# Engineering a nanobody against a Chitinophaga thioredoxin domain-containing protein

The target is a thioredoxin domain-containing protein from Chitinophaga.

Target sequence: MRRWMFLLMCLPSLLKAQTNTNTNTNTPPYKQYSIISPAPLTLYDGHTFSKNDLPRNKPVIVFLFSVECDHCAHMTEEIIKNIGQFKNATLLMVTPFKLDRMKAWYDEYHIGNYPNIIMAAEPTRQIVYYYDLKNFPGVYIYDKKHKLVADYEGTVKLETLLKHL

Starting nanobody sequence: QVQLVESGGGLVQAEGSLRLSCLVSGDISDYFLMGWYRQAPGKQREFVARIIKSSIPSYADSVRGRFTISKDNSKKTLYLQMGSLQPEDTAVYYCRLFDDGDYWGQGTQVTVSS

Folding the sequences together gives this model.
Amino acid sequence: MRRWMFLLMCLPSLLKAQTNTNTNTNTPPYKQYSIISPAPLTLYDGHTFSKNDLPRNKPVIVFLFSVECDHCAHMTEEIIKNIGQFKNATLLMVTPFKLDRMKAWYDEYHIGNYPNIIMAAEPTRQIVYYYDLKNFPGVYIYDKKHKLVADYEGTVKLETLLKHL
Amino acid sequence: QVQLVESGGGLVQAEGSLRLSCLVSGDISDYFLMGWYRQAPGKQREFVARIIKSSIPSYADSVRGRFTISKDNSKKTLYLQMGSLQPEDTAVYYCRLFDDGDYWGQGTQVTVSS
Repeated sequence: MRRWMFLLMCLPSLLKAQTNTNTNTNTPPYKQYSIISPAPLTLYDGHTFSKNDLPRNKPVIVFLFSVECDHCAHMTEEIIKNIGQFKNATLLMVTPFKLDRMKAWYDEYHIGNYPNIIMAAEPTRQIVYYYDLKNFPGVYIYDKKHKLVADYEGTVKLETLLKHL
Repeated sequence: QVQLVESGGGLVQAEGSLRLSCLVSGDISDYFLMGWYRQAPGKQREFVARIIKSSIPSYADSVRGRFTISKDNSKKTLYLQMGSLQPEDTAVYYCRLFDDGDYWGQGTQVTVSS
């Protein structure tokens, strides 16, 4: 048994052959197209929302969050405490969790009080694959022409978000 | 300067109905968000209902199924039809328009008696 495991470890060329795919074909869609995800989103009341429904001529911060993520909760709290500093941007907050889980988060943070925050669910996970998200939260910043200007994964300081606005 | 004037508030008995109106001094077809908020004495102002991008309605859970938001672009008016009113709906109701600016009306009192 132990001798077979050493023989398997001596076949790194098979792993290299599998990893020798053209890296240009593996570029995540969000970097390839530099546009906000086209995935249809579900709002609190079950209505569909898409990137074409966003305010034009304003920067967009796409915030992909998990309802089970402490870093996502802390960032949400910091954004809300400082919501006046985001007045010139739209915050598009999306979770790949089911609508009822998103509703609980929406109610906890009183999201309806903040007109520049749009919160939605995308349970099919198309948006997770579009951004190739590895670690929550994902943050993707678009200028007022809705072209990608920055991307982050994991905890991001408020000051870092604000410098792009 | 955009001006918003609410009307239609008043005293109504429980299980009654009211229609609030918000007359806007300008065109309302261009706003990203049009909505209603309310504030009961000693409480924070809370979201009631909104229309996003001229056509997508959204409601607070406490009013869903009882209240209906709508608008009439030709009359420059946002509406809130309130049905099955309860004493807990007693508040000052505010109209809001949001896009490049953030505009509030002065509010209209709704009082629901048991």

All structures and binding outcomes described here are computed predictions, and none has been measured.

## Round 1: S58A

After S58A, the binder is predicted to show a large loss in affinity relative to the parent, here the starting design. S58, in the binder's CDR2, only grazes target D45 and Y106, yet with alanine no reliable binding pose emerges. The hydroxyl may matter beside these polar groups, although such light contacts do not explain so large a loss. Serine stays.

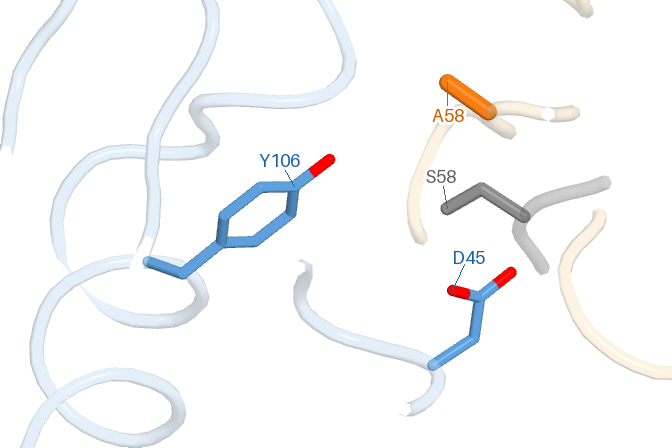
S58A beside target D45 and Y106, with the old side chain in gray, the new one in orange and target residues in blue. Only one of the repeated predictions is pictured each time, with dashes for its possible hydrogen bonds; some don't hold up in repeat predictions, and the text doesn't count them.

## Round 2: P57K

Against the parent, the P57K variant loses heavily on predicted affinity. The CDR2 proline rests against target H47, whereas the lysine variant cannot be placed on the target with confidence. Proline restricts the backbone and offers a compact nonpolar ring, so a flexible, charged lysine may cost both loop shape and packing. The parent is unchanged.

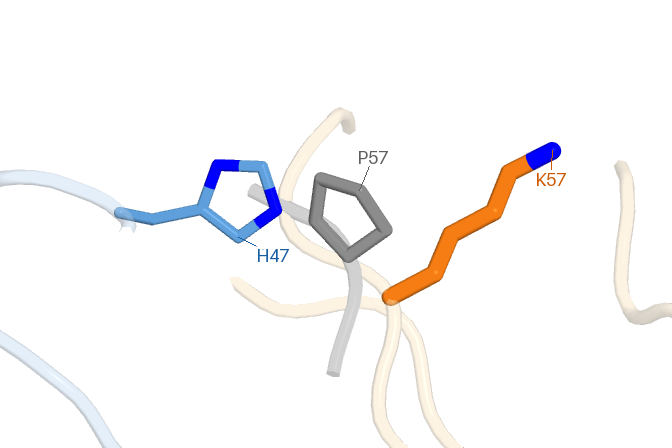
P57K shown with target H47.

## Round 3: I52L

The I52L replacement enhances predicted affinity for the target. In CDR2, I52 only brushes target L43, F49 and I118, a hydrophobic group of strand residues. Leucine packs against F49, while neighboring binder K53 loses its packing with target D53. Moving the side chain's branch one carbon outward probably gives a better fit to the aromatic ring. This variant becomes the parent.

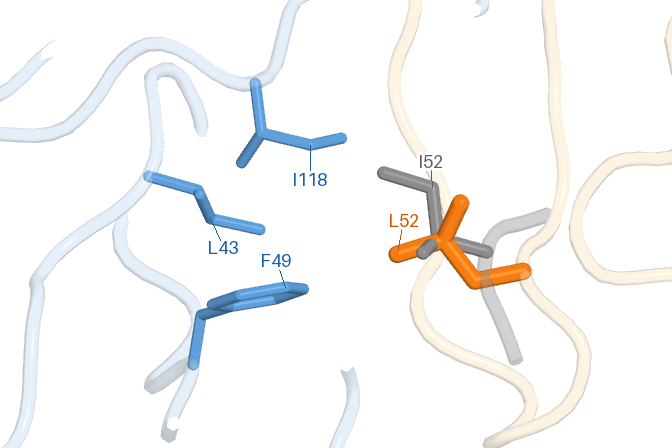
I52L shown with target L43, F49 and I118.

## Round 4: Y59H

The Y59H change seems to help predicted binding. Y59, in CDR2, hydrogen-bonds through its backbone to target D45. Histidine makes only glancing contact with target Y44 and D45 in this model, and binder R64 stops packing against Y44. These thinner contacts do not account for the gain. Y59H is carried forward with I52L.

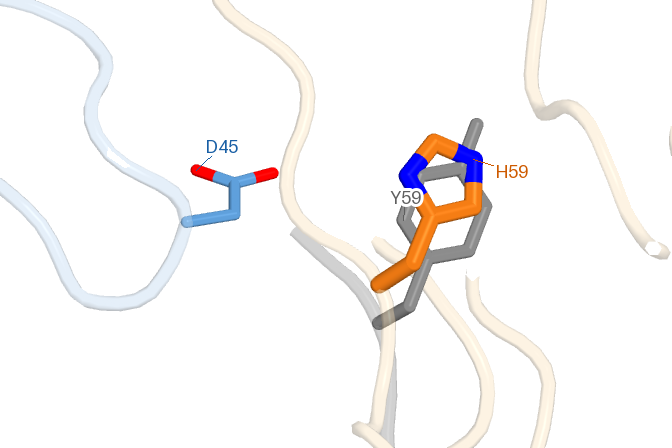
Y59H shown with target D45.

## Round 5: F32Y

After F32Y, the binder is expected to have about the same affinity as the parent. F32, in CDR1, lies against target L54, P55 and I118. Tyrosine keeps L54 and P55, gives up I118 and adds a hydrogen bond to the backbone of target D53. The polar gain may simply offset the lost packing, and the replacement is not kept.

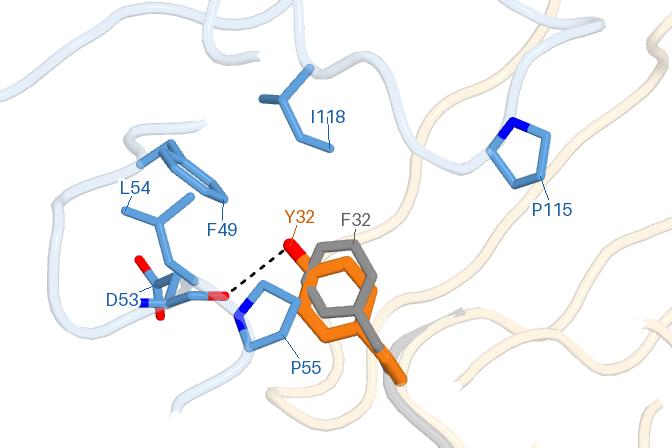
F32Y among target F49, D53, L54, P55, P115 and I118.

## Round 6: D100N

Against the parent, the D100N variant roughly ties on predicted affinity. This CDR3 aspartate has only marginal contact with target K58, as does the asparagine that replaces it. Since the two side chains are similar in shape, the tie suggests that the negative charge contributes little in this parent. D100 remains.

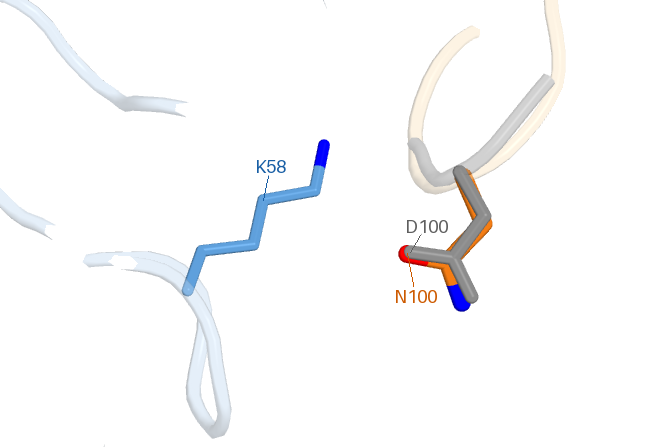
D100N shown with target K58.

## Round 7: F98H

The F98H replacement sharply reduces predicted affinity for the target. F98, in CDR3, packs against target P115 and N116. With histidine the pose shifts, and the new ring merely skims target K58 and K87.

The disturbance spreads: binder F32 leaves target I118, binder L33 leaves target P115, and framework F47 loses its backbone hydrogen bond to target N113. New contacts fail to compensate, although F47 now meets P115, binder R50 hydrogen-bonds to the P115 backbone and binder D61 to target H110. The larger, nonpolar phenyl ring probably helps hold the whole binder in register, and the parent keeps it.

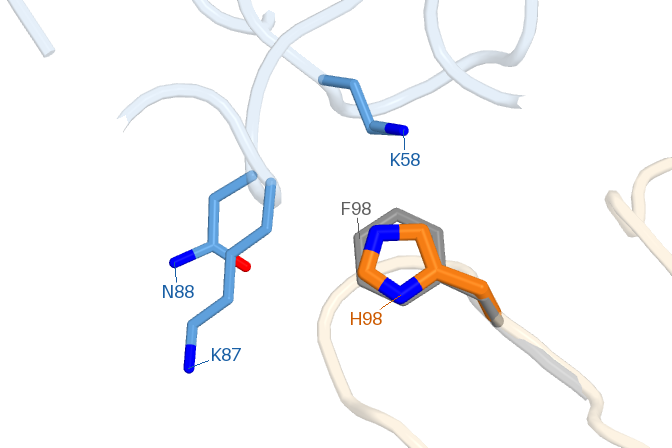
F98H with target K58, K87 and N88, with the old binder laid onto the new pose.

## Round 8: S58E

The S58E change seems to help greatly, with a large gain in predicted affinity. In the parent, this CDR2 serine scarcely reaches target Y44 and D45. Glutamate packs against target L43, Y44 and Y106 and hydrogen-bonds to Y106. Nearby, binder R50 gains hydrogen bonds to the backbone of target Y114 and I117, and binder I56 gains packing with target L43.

Taken with S58A, this suggests that the site rewards reach combined with a polar tip. Glutamate's methylene groups can lie along nonpolar surface while its carboxylate accepts a hydrogen bond, a combination alanine cannot offer. The parent is now I52L/S58E/Y59H.

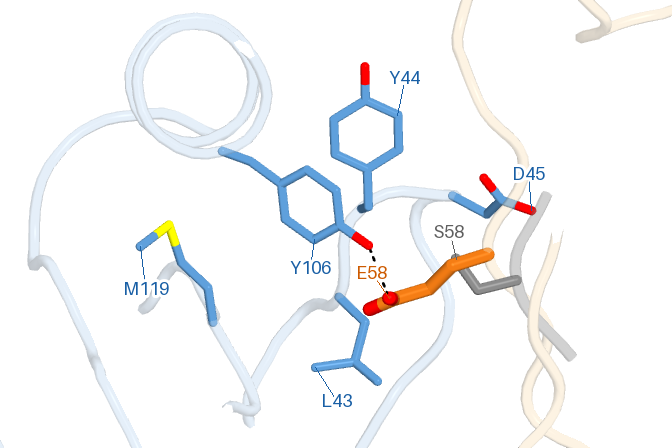
S58E among target L43, Y44, D45, Y106 and M119.

## Round 9: S54D

After S54D, the binder is predicted to lose affinity relative to the parent. S54, in CDR2, hydrogen-bonds to target D53, whereas aspartate finds no lasting contact. A likely cause is that a hydrogen-bond donor gives way to a negative charge facing another carboxylate. Binder L52 also loses target F49, although binder F32 picks it up and binder K53 packs against D53. Serine is retained.

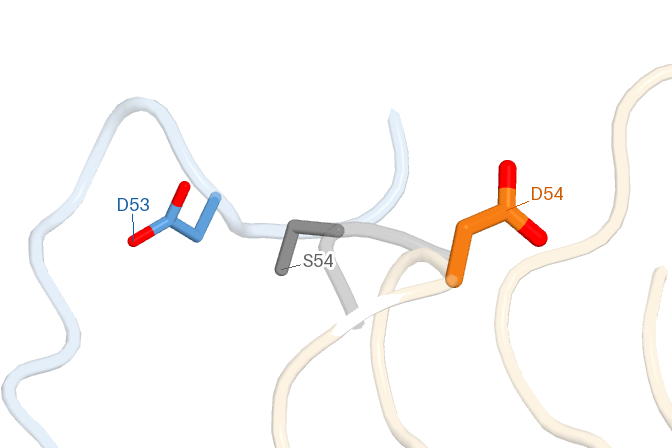
S54D shown with target D53.

## Round 10: L33D

Against the parent, the L33D variant loses by a wide margin on predicted affinity. L33, in CDR1, sits against target P115, and the aspartate variant yields no dependable pose. A proline ring offers nothing to repay the cost of stripping water from a carboxylate, which plausibly explains the loss. The replacement is dropped.

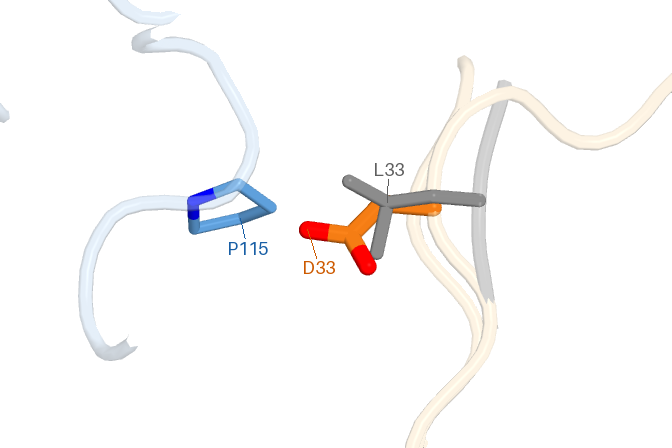
L33D with target P115, with the variant laid onto the parent's pose.

## Round 11: I56A

The I56A replacement reduces computed affinity for the target. I56, in CDR2, spans target strand residues L43, H47 and F49, while alanine reaches only H47. Binder S54 also loses its hydrogen bond to target D53, and binder E58 its packing with target L43. The bulk of isoleucine appears both to cover this surface and to support its neighbors. I56 stays.

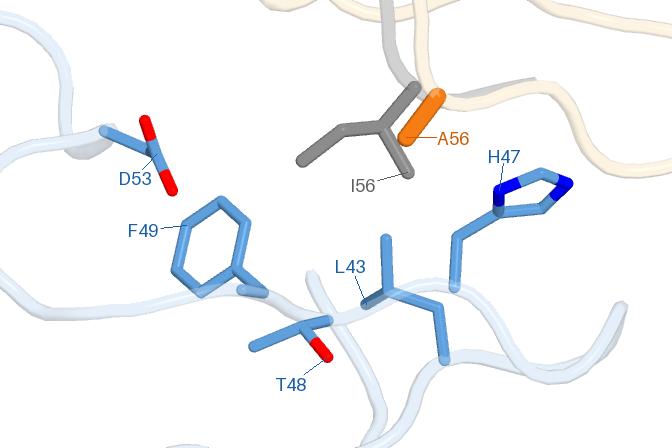
I56A among target L43, H47, T48, F49 and D53.

## Round 12: D30N

The D30N change seems to do little to predicted binding. D30, in CDR1, forms a salt bridge with target R56, and asparagine has no persistent contact. An ion pair with a loop residue can be worth little when water competes for both charges, which may be the case here. The parent keeps D30.

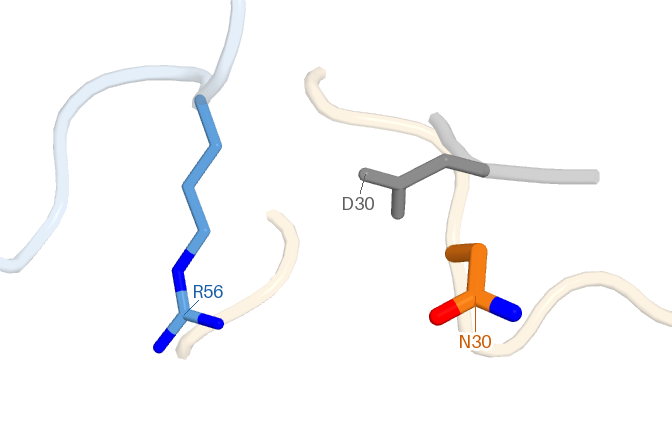
D30N shown with target R56.

## Round 13: F32H

After F32H, the binder is expected to be roughly level with the parent in affinity. Where the CDR1 phenylalanine contacts target L54, P55 and I118, histidine retains only P55, and binder S54 gains packing against target D53. The contacts with L54 and I118 therefore look dispensable or easily offset. The replacement is not adopted.

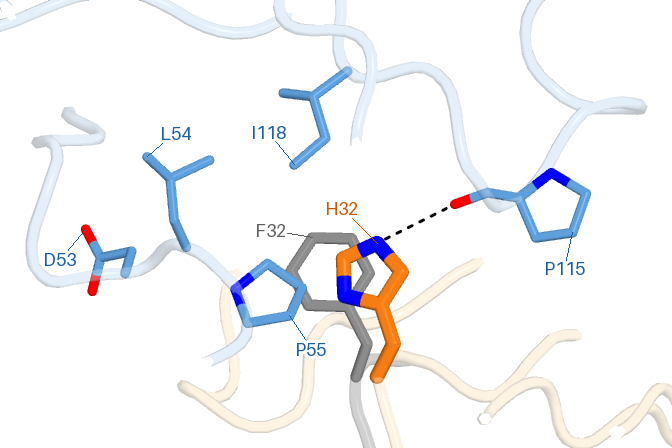
F32H among target D53, L54, P55, P115 and I118.

## Round 14: F32Y

Against the parent, which now carries E58, the F32Y variant again ties on predicted affinity. This time tyrosine packs only against target P55, giving up L54 and I118, and binder R64 loses its salt bridge with target D45. Every ring tried at position 32 keeps P55, which may be the contact that matters there. F32 remains.

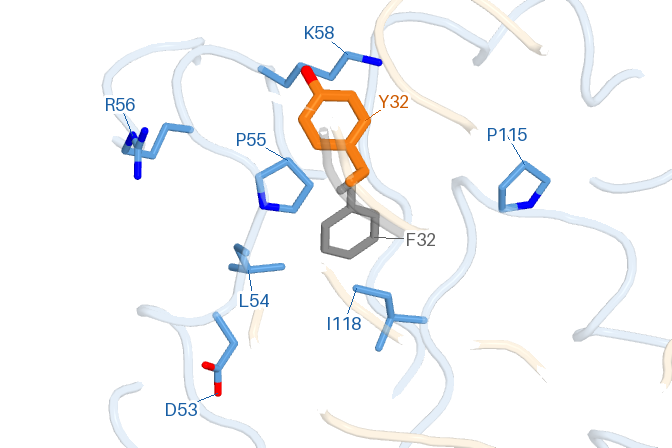
F32Y among target D53, L54, P55, R56, K58, P115 and I118.

## Round 15: L33F

The L33F replacement greatly reduces predicted affinity for the target. Phenylalanine packs against target P115 as the CDR1 leucine does, but binder R50 loses its hydrogen bond to the backbone of target Y114, and binder I56 loses target L43. The larger ring may keep CDR2 from seating fully. Together with L33D, this suggests that the position is selective for size and shape as well as nonpolar character. Leucine stays.

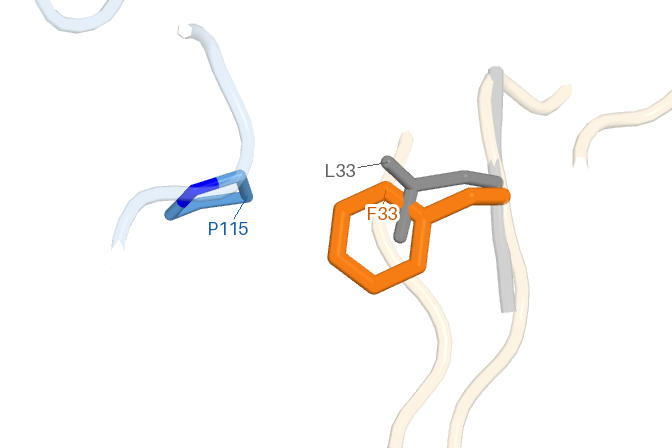
L33F shown with target P115.

## The final design and what the target wants

The best design overall is I52L/S58E/Y59H, with all its replacements in CDR2. It is predicted to bind far better than the starting nanobody, and its interface is modelled with confidence.

Final sequence: QVQLVESGGGLVQAEGSLRLSCLVSGDISDYFLMGWYRQAPGKQREFVARILKSSIPEHADSVRGRFTISKDNSKKTLYLQMGSLQPEDTAVYYCRLFDDGDYWGQGTQVTVSS

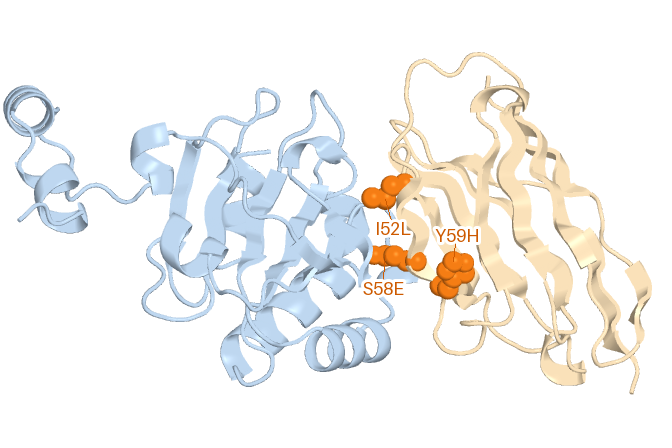
The whole final complex, with the target in pale blue, the binder in pale orange and side chains that differ from the start as orange spheres.

The predictions favor a CDR2 that covers target L43, H47 and F49 with well-fitted nonpolar side chains: leucine at binder position 52, isoleucine at 56 and proline at 57. Beside them, they favor a long hydrogen-bond acceptor at 58, where glutamate reaches target Y106, and a small donor at 54, facing target D53. Histidine is preferred to tyrosine at 59. It hydrogen-bonds to target D45 in the final model, but that contact is absent when the gain first appears, so the reason remains uncertain.

Around target P115, the predictions favor leucine at binder position 33 and phenylalanine at 98. Binder Y37, R50 and R96 hydrogen-bond to the nearby target backbone, although no round tests them directly. Binder positions 30, 32 and 100 look more forgiving, with 32 accepting other aromatic rings and the others accepting asparagine in the parents tested.

The predictions disfavor aspartate or a bulky ring at binder position 33, aspartate at 54, lysine at 57, histidine at 98 and trimming 56 or 58 to alanine. Overall, they favor close nonpolar fit on the target's strands and around its P115, supported by polar groups placed to reach a compatible partner.